The starting design is a minibinder of 65 residues folded into three helices. Its target is a DUF47 family protein from Thermoprotei, or possibly one domain of it; DUF stands for "domain of unknown function".

Target sequence: MDSEVQKTRGYLKSFGISVTMYEDEMIKLIDRIGREDPGAVLSEAIRLTEELNKKLVEIINHIMSIEAELFREMVKRIAQPGR

Starting design: MSKVEKIEAIKDNIDAFIELVDKFLSDEDGEEIKEILEELQELLDALAEALESGDPDAIEEILSA

This is the structural model for those sequences.
Amino acid sequence: MDSEVQKTRGYLKSFGISVTMYEDEMIKLIDRIGREDPGAVLSEAIRLTEELNKKLVEIINHIMSIEAELFREMVKRIAQPGR
Amino acid sequence: MSKVEKIEAIKDNIDAFIELVDKFLSDEDGEEIKEILEELQELLDALAEALESGDPDAIEEILSA
């Protein structure tokens, strides 16, 4: 129980770091907009955003898997003697 | 799916993630992360606005904020 909660907390915190790194990359990219084709800069910005979303979905899926496992363990304990 | 629609879907994923933060990090660490995520949603709003504008000068102004 406690280690699964700590894993979940770790996943949530790790995404905060990923967002910070993404924002740093976006600042560098936005600096280029006056020197480069704005359409190309926007396309690269969208690609970076999709990469961040991939990490987001992966983390949500990990946490949902942890929640599903905890729920299944609770159900087993409730369906106890004579199961 | 259009690029604007993709951004809106990503914002929905961020909303779901904020709910998980509220559930599991209901302390000062969670508040810090929620502030970071709210800034991210503001950046995504700017990206969607830039995509809709199509004008190079408007795009530069929107994203420089």
């Amino acid at each position: 129980m406690d280690s699964e909660v700590q894993k979940t907390r770790g996943y949530l915190k790790s995404f905060g770091i990923s967002v910070t790194m993404y924002e740093d990359e976006m600042i560098k990219l936005i600096d280029r907009i006056g020197r480069e084709d704005p359409g190309a800069v926007l396309s690269e910005a969208i690609r970076l955003t999709e990469e961040l979303n991939k990490k987001l979905v992966e983390i949500i899926n990990h946490i949902m898997s942890i929640e599903a496992e905890l729920f299944r363990e609770m159900v087993k304990r409730i369906a106890q003697p004579g199961r | 799916m259009s690029k604007v629609e993709k951004i809106e879907a990503i914002k929905d994923n961020i909303d779901a993630f904020i709910e998980l933060v509220d559930k599991f990090l209901s302390d000062e660490d969670g508040e810090e992360i929620k502030e970071i995520l709210e800034e991210l949603q503001e950046l995504l709003d700017a990206l969607a606005e830039a995509l809709e504008s199509g004008d190079p000068d408007a795009i530069e102004e929107i994203l420089s904020a």

The contact surface on the target is entirely helical, and each helix of the binder covers its own part of it. Binder helix 1 runs along the later part of the target chain, where I10 and N13 meet N53, F17 sits among L12, F15, L56 and I60, and F24 lies against T8 and E67. The loop residue L25 rests on R9, L12 and K13. Helix 2 carries D29, in a salt bridge with the target's K13, and then a greasy row, L37, L40, L43 and L51, facing F15, V19, Y22, M26, L42 and I46. Helix 3 closes the far end with P56, I59, E60 and L63, near I30, I33, P38 and L42.

The structures, and every effect on binding described here, come from a prediction model; none has been measured in a laboratory. Each step below changes the best design so far, called the baseline.

## Step 1: I10T

The mutation I10T falls in helix 1 of the binder, where I10 packs against the target's T49 and N53. Consider the exchange of isoleucine for threonine here, which is predicted to worsen binding. T10 keeps its contact with N53 but loses the one with T49. Threonine is smaller and more polar than isoleucine, so it probably offers less greasy surface to the target. The baseline stays as it was.

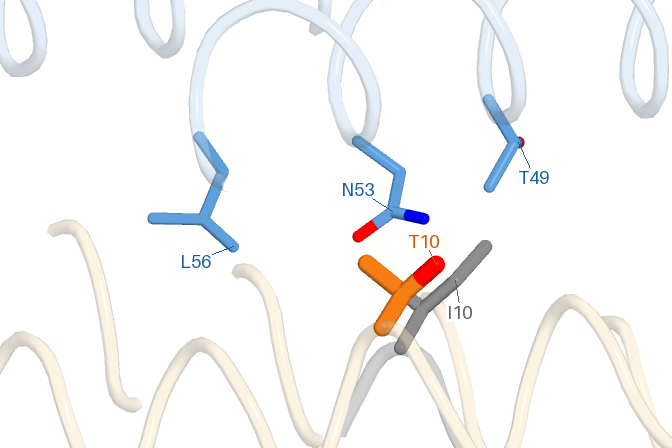
Close-up of I10T, with the old side chain in gray, the new one in orange and the target's T49, N53 and L56 in blue. Each close-up shows one of several predicted models, with close polar atoms joined by dashes; some don't hold up in repeat predictions, and the text doesn't count them.

## Step 2: E60I

E60 lies in helix 3 of the binder, its side chain against the target's I33. The mutation E60I replaces this acid with a greasy residue. Due to E60I, the modelled interaction is reinforced. I60 still packs on I33 and now reaches P38 as well. A likely reason is polarity: an uncharged, greasy side chain suits these two apolar neighbours better than a carboxylate does. E60I is carried forward, and the baseline now has I60.

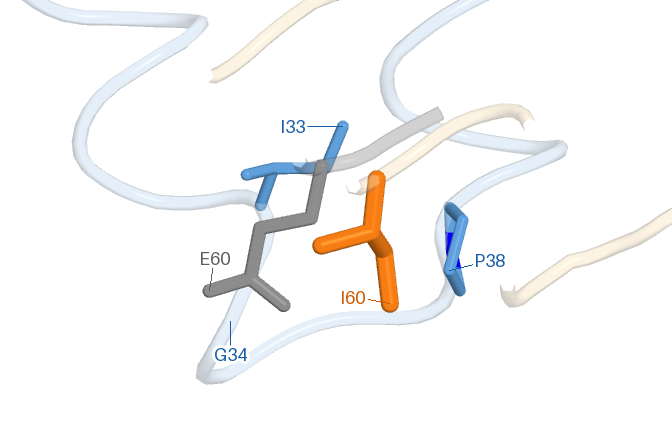
Close-up of E60I beside the target's I33, G34 and P38.

## Step 3: I10K

The mutation I10K returns to helix 1, where I10 in the baseline packs on the target's N53. The I10K variant, modelled in complex with the target, is seemingly a much weaker binder. K10 touches more of the target than isoleucine does, lying against T49, E50 and N53, yet the binder's K6 loses its salt bridge with E50, and L47 and I59 lose contacts with I46 and L42. The inference is that a charged side chain replaces a greasy one poorly here, even with an acid nearby. I10 remains in the baseline.

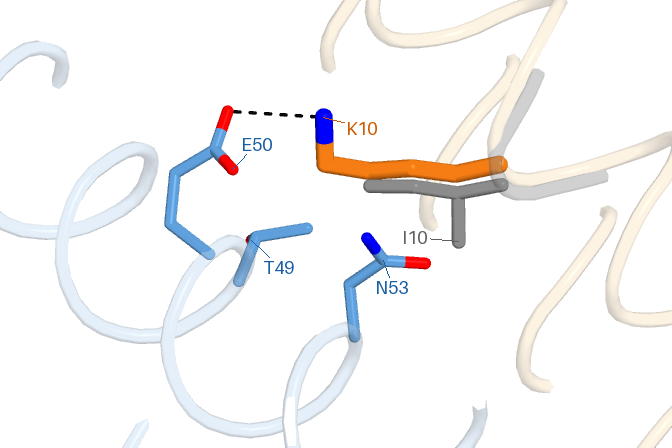
Close-up of I10K beside the target's T49, E50 and N53.

## Step 4: L44F

L44, in helix 2 of the binder, sits at the margin of the interface and makes only slight contact with the target's Y22 and T49. The mutation is L44F. It tends, by prediction, to leave binding alone. F44 packs properly on both Y22 and T49, and the binder's I14 gains contacts with F15 and L56, while F24 loses its contact with L12. The contacts alone do not say why these gains bring no predicted benefit. The mutation is not kept.

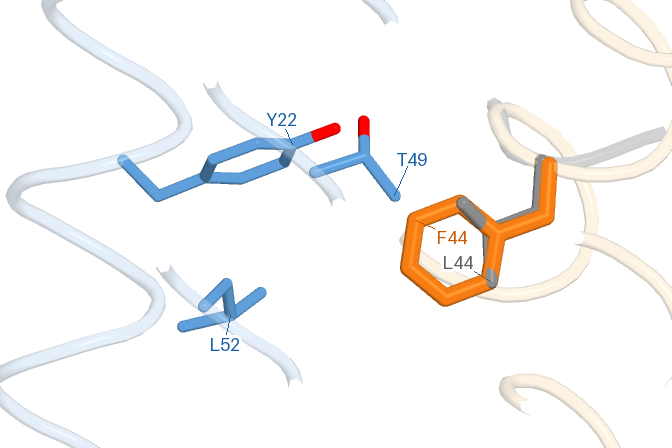
Close-up of L44F beside the target's Y22, T49 and L52.

## Step 5: K3R

K3 is near the start of helix 1 of the binder, with little more than a passing contact with the target's S43 and I46. The mutation K3R keeps the positive charge and changes the group that carries it. Due to K3R, the modelled interaction is undisturbed. R3 forms a hydrogen bond to S43, but this adds nothing visible to the prediction, perhaps because the position lies at the edge of the contact. K3 stays.

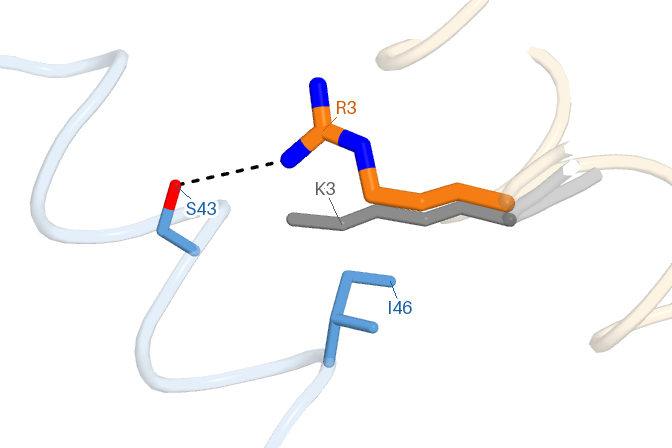
Close-up of K3R beside the target's S43 and I46.

## Step 6: V21T

V21, in helix 1 of the binder, only grazes the target's L12. The mutation V21T swaps one branched side chain for another of similar size but greater polarity. The V21T variant, modelled in complex with the target, is seemingly no different as a binder. T21 grazes L12 just as valine does, and F24 loses its contact with the same residue. With so little contact at stake, the added polarity probably has little to act on. V21 stays.

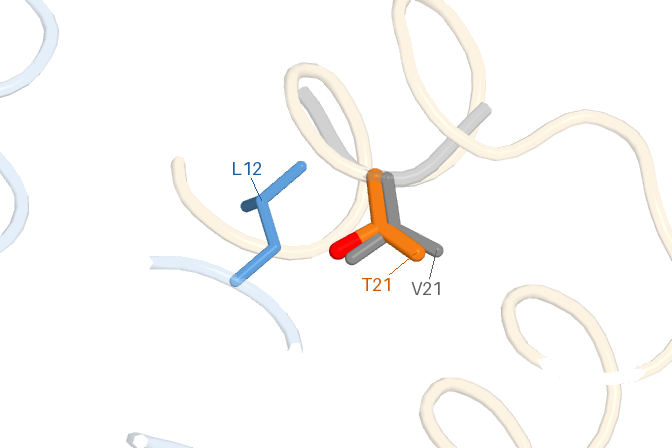
Close-up of V21T beside the target's L12.

## Step 7: K3E

The mutation K3E reverses the charge at position 3 of the binder, where K3 has slight contact with the target's S43 and I46. Consider this reversal, which is predicted to leave binding alone. E3 comes close to the target's E50, a residue of like charge, and that might be expected to cost something. No cost appears, which fits a peripheral position where side chains have little influence. The baseline keeps K3.

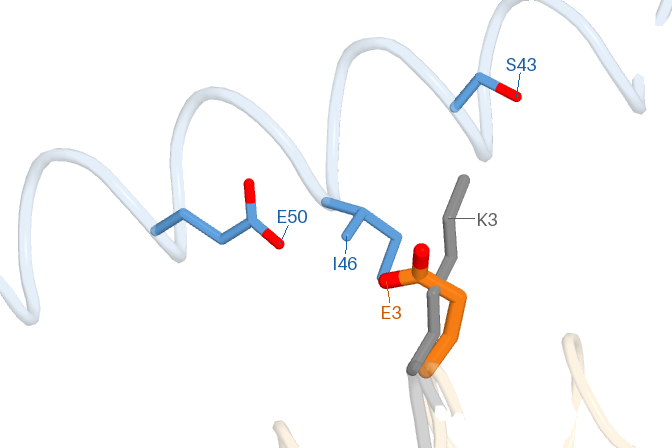
Close-up of K3E beside the target's S43, I46 and E50.

## Step 8: L51K

L51 is near the end of helix 2 of the binder and packs on the target's L42 and I46. The mutation is L51K. Due to L51K, the modelled interaction is severely undermined. K51 still lies against L42 and I46, and K3 even gains a salt bridge with E50, but L47 loses its contact with I46 and F24 its contact with L12. The probable cause is the charge, which is unfavourable to place against two greasy residues. L51 is retained.

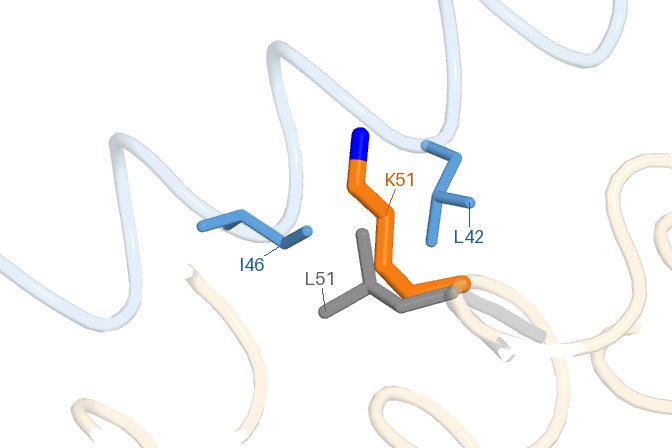
Close-up of L51K beside the target's L42 and I46.

## Step 9: L51H

The same leucine, L51, packed on the target's L42 and I46, is now exchanged for histidine in the mutation L51H. The variant, modelled in complex with the target, is seemingly no different as a binder. H51 keeps I46 but gives up L42; L47 loses I46, F24 loses L12, and L44 gains T49. Histidine is often uncharged near neutral pH, which may be why it is tolerated where lysine is not. It brings no predicted gain, and L51 stays.

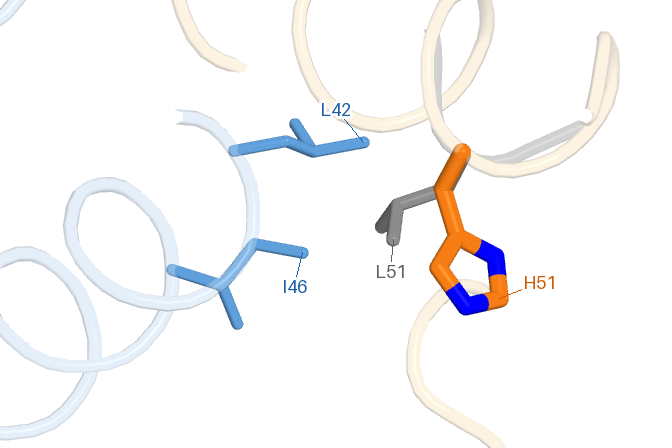
Close-up of L51H beside the target's L42 and I46.

## Step 10: L25T

L25 sits in the loop between helices 1 and 2 of the binder and packs on the target's R9, L12 and K13. The mutation L25T shortens this side chain and makes it more polar. Consider L25T, which is predicted to worsen binding. T25 merely grazes R9 and L12, and nearby D29 loses both its packing and its salt bridge with K13. The smaller side chain probably covers too little of the target here. L25 stays.

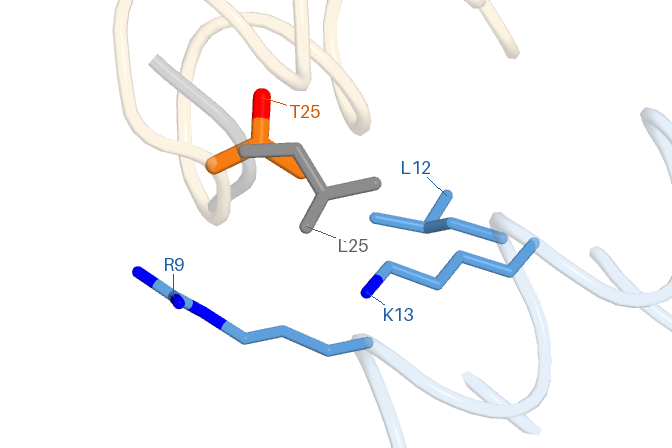
Close-up of L25T beside the target's R9, L12 and K13.

## Step 11: F24Y

F24 closes helix 1 of the binder. Its ring lies against the target's T8, L12 and E67, and its backbone forms a hydrogen bond to R9. The mutation F24Y adds a hydroxyl to the ring. Due to F24Y, the modelled interaction is reinforced. Y24 keeps every one of these contacts and gains a hydrogen bond to E67. That bond is the likely reason, since the aromatic ring is retained and a polar partner is found. F24Y joins E60I in the baseline.

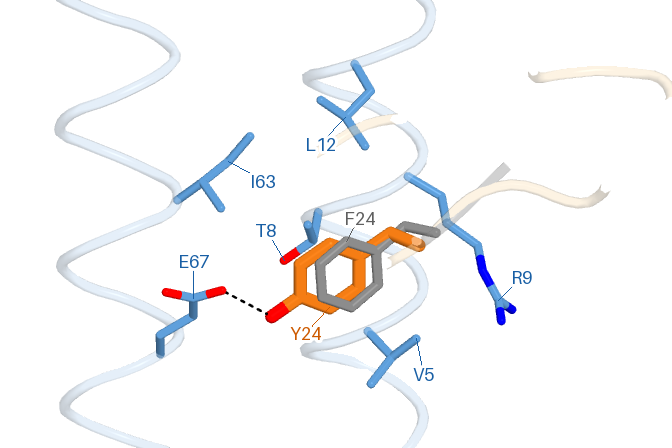
Close-up of F24Y beside the target's V5, T8, R9, L12, I63 and E67.

## Step 12: F17V

F17, midway along helix 1 of the binder, is surrounded by the target's L12, F15, L56, I59 and I60. The mutation F17V puts a much smaller greasy residue in its place. The F17V variant, modelled in complex with the target, is seemingly a weaker binder. V17 holds on to F15, L56 and I60 but loses L12 and I59; N13, I14 and L20 each pick up a contact nearby. The loss of size is the probable reason, as those gains do not make up for it. F17 stays.

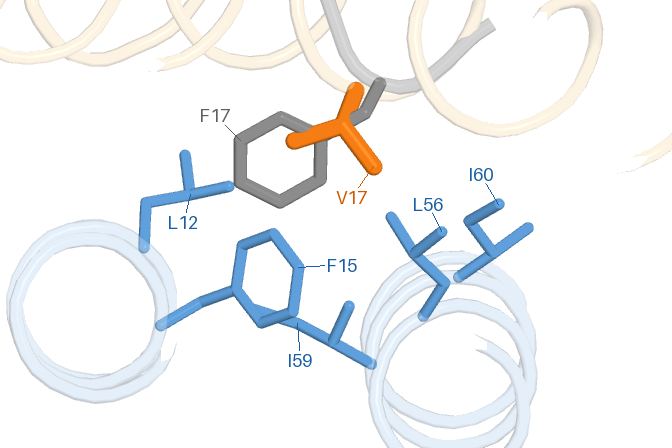
Close-up of F17V beside the target's L12, F15, L56, I59 and I60.

## Step 13: L25R

The mutation L25R places a long, positively charged side chain in the binder's loop, where L25 packs on the target's R9, L12 and K13. Consider L25R, which is predicted to worsen binding greatly. The side chain of R25 forms a hydrogen bond to the backbone of R9 and packs on R9 and L12, but D29 again loses its salt bridge with K13, and Y24 loses L12. Like charge is the probable difficulty, since R25 comes close to R9. L25 stays.

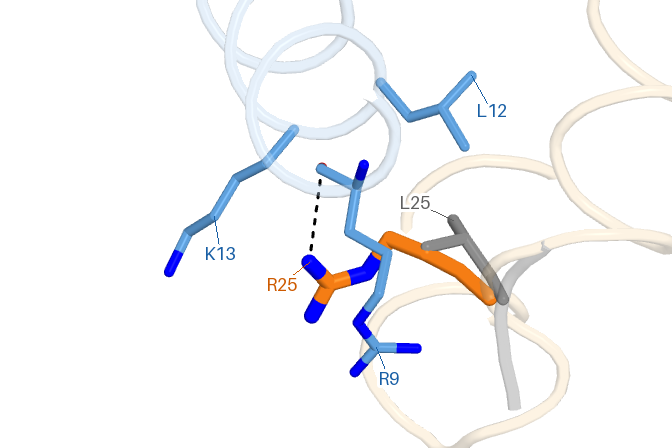
Close-up of L25R beside the target's R9, L12 and K13.

## Step 14: A9R

A9, in helix 1 of the binder, has no steady contact with the target. The mutation A9R introduces a large charged residue there. Due to A9R, the modelled interaction is undisturbed. R9 of the binder, not to be confused with R9 of the target, makes no steady contact either, which is probably why the change goes unnoticed. A9 stays.

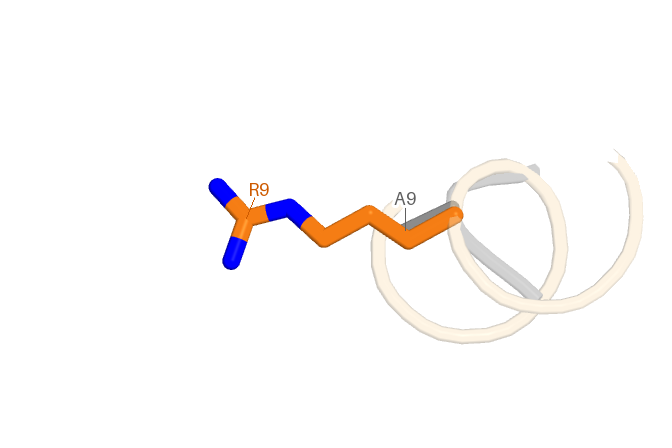
Close-up of A9R, with no target residue near enough to be drawn.

## Step 15: I36S

I36, in helix 2 of the binder, packs on the target's V19. The mutation I36S replaces it with a small polar residue. The I36S variant, modelled in complex with the target, is seemingly a stronger binder. S36 has only faint contact with V19 and E23, so the interface contacts do not explain the improvement; if anything, they point the other way. I36S is carried forward, and the baseline now holds E60I/F24Y/I36S.

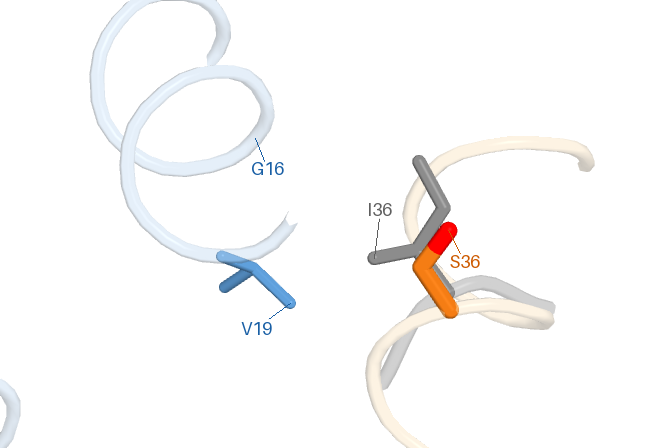
Close-up of I36S beside the target's G16 and V19.

## Step 16: A50G

A50, late in helix 2 of the binder, packs its small side chain on the target's L42. The mutation A50G removes that side chain altogether. Consider A50G, which is predicted to worsen binding greatly. G50 has no steady contact with the target, and the losses spread: L47 leaves I46, I59 leaves P38 and L63 leaves I33. The missing methyl group probably matters, though the contact it makes is too small to account plainly for so large an effect. A50 stays.

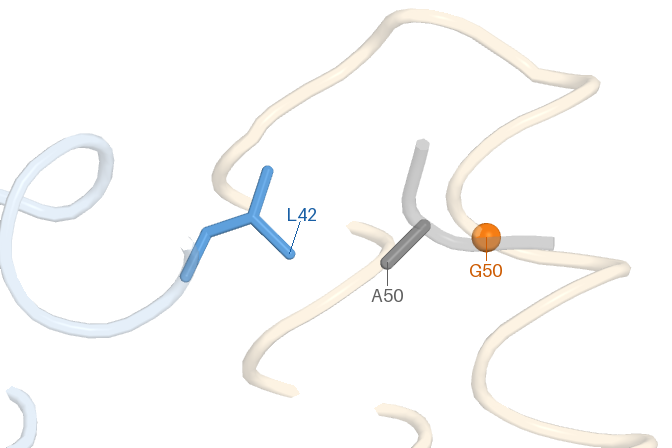
Close-up of A50G beside the target's L42.

## Step 17: L47W

L47, in helix 2 of the binder, packs on the target's M26 and I46. The mutation L47W puts a far bulkier aromatic residue between them. Due to L47W, the modelled interaction is severely undermined. W47 packs on M26, L42 and A45 but loses I46, while L43 loses Y22, A50 loses L42 and I59 loses P38. Tryptophan is probably too large for this site and costs its neighbours their contacts. L47 stays.

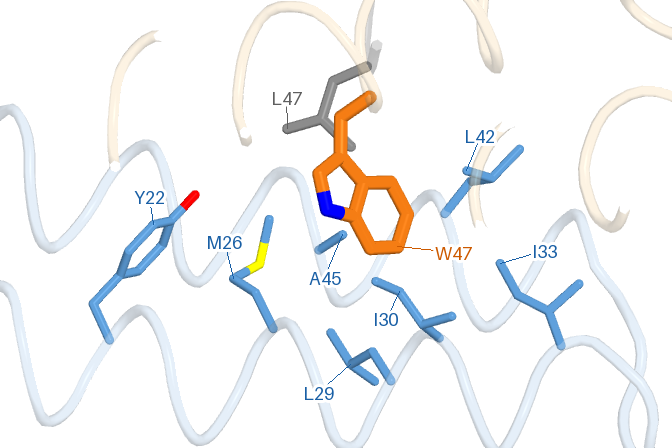
Close-up of L47W beside the target's Y22, M26, L29, I30, I33, L42 and A45.

## Step 18: L51Y

The mutation L51Y returns to L51 of the binder, packed on the target's L42 and I46, and offers it a larger, aromatic side chain with a hydroxyl. The L51Y variant, modelled in complex with the target, is seemingly a weaker binder. Y51 still packs on L42 and I46, and K3 gains I46, while L47 loses M26. The contacts barely change, so they do not settle why the prediction falls. L51 stays.

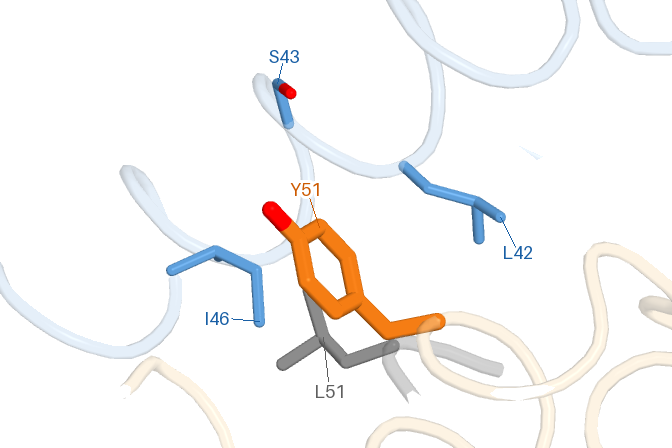
Close-up of L51Y beside the target's L42, S43 and I46.

## The resulting design and what the target wants

The best design overall is the baseline left by step 15, which carries E60I/F24Y/I36S and is predicted to bind far better than the starting design.

Final design: MSKVEKIEAIKDNIDAFIELVDKYLSDEDGEEIKESLEELQELLDALAEALESGDPDAIIEILSA

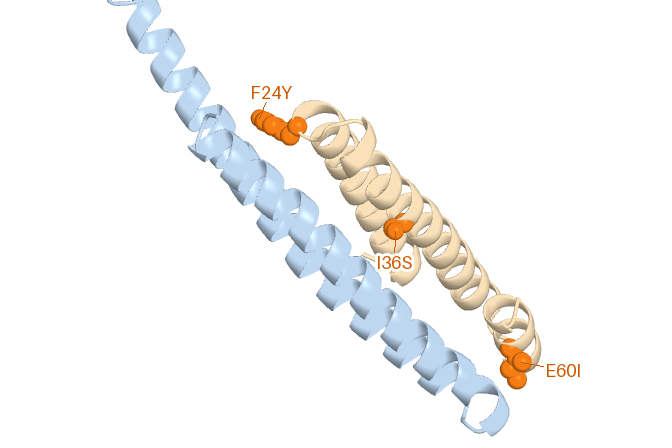
The whole final complex, with the target in pale blue, the binder in pale orange and the side chains that differ from the start as orange spheres.

The predictions favor a binder that meets this helical surface with well-fitted greasy side chains. Around the target's L12, F15, L56, I59 and I60, position 17 wants the bulk of phenylalanine; valine is too small. Position 10, by N53, prefers isoleucine to threonine and especially to lysine. In the loop, position 25 wants leucine over R9, L12 and K13: threonine loses contact, and arginine brings like charge towards R9. Both changes also cost D29 its salt bridge with K13, so the two effects cannot be separated.

Along the target's M26, L42 and I46, size is finely set. Position 47 favors leucine over tryptophan, and position 50 needs at least the methyl group of alanine. Position 51 is best left as leucine: histidine is tolerated, tyrosine is worse and lysine much worse. At position 60, isoleucine suits I33 and P38 better than glutamate.

Polar groups help where they find a partner, as Y24 does with E67 while keeping its ring against T8 and L12. A new hydrogen bond is no guarantee, however, as R3 and R25 show. Serine at position 36 is favored for reasons the contacts do not reveal, so it supports no general rule. Positions 3, 9, 21 and 44 appear indifferent to the changes tried, and offer little leverage on predicted binding. What the predictions most advise against is charge set against the greasy surface, a cavity where a side chain fits, or a bulky ring where leucine already fills the space.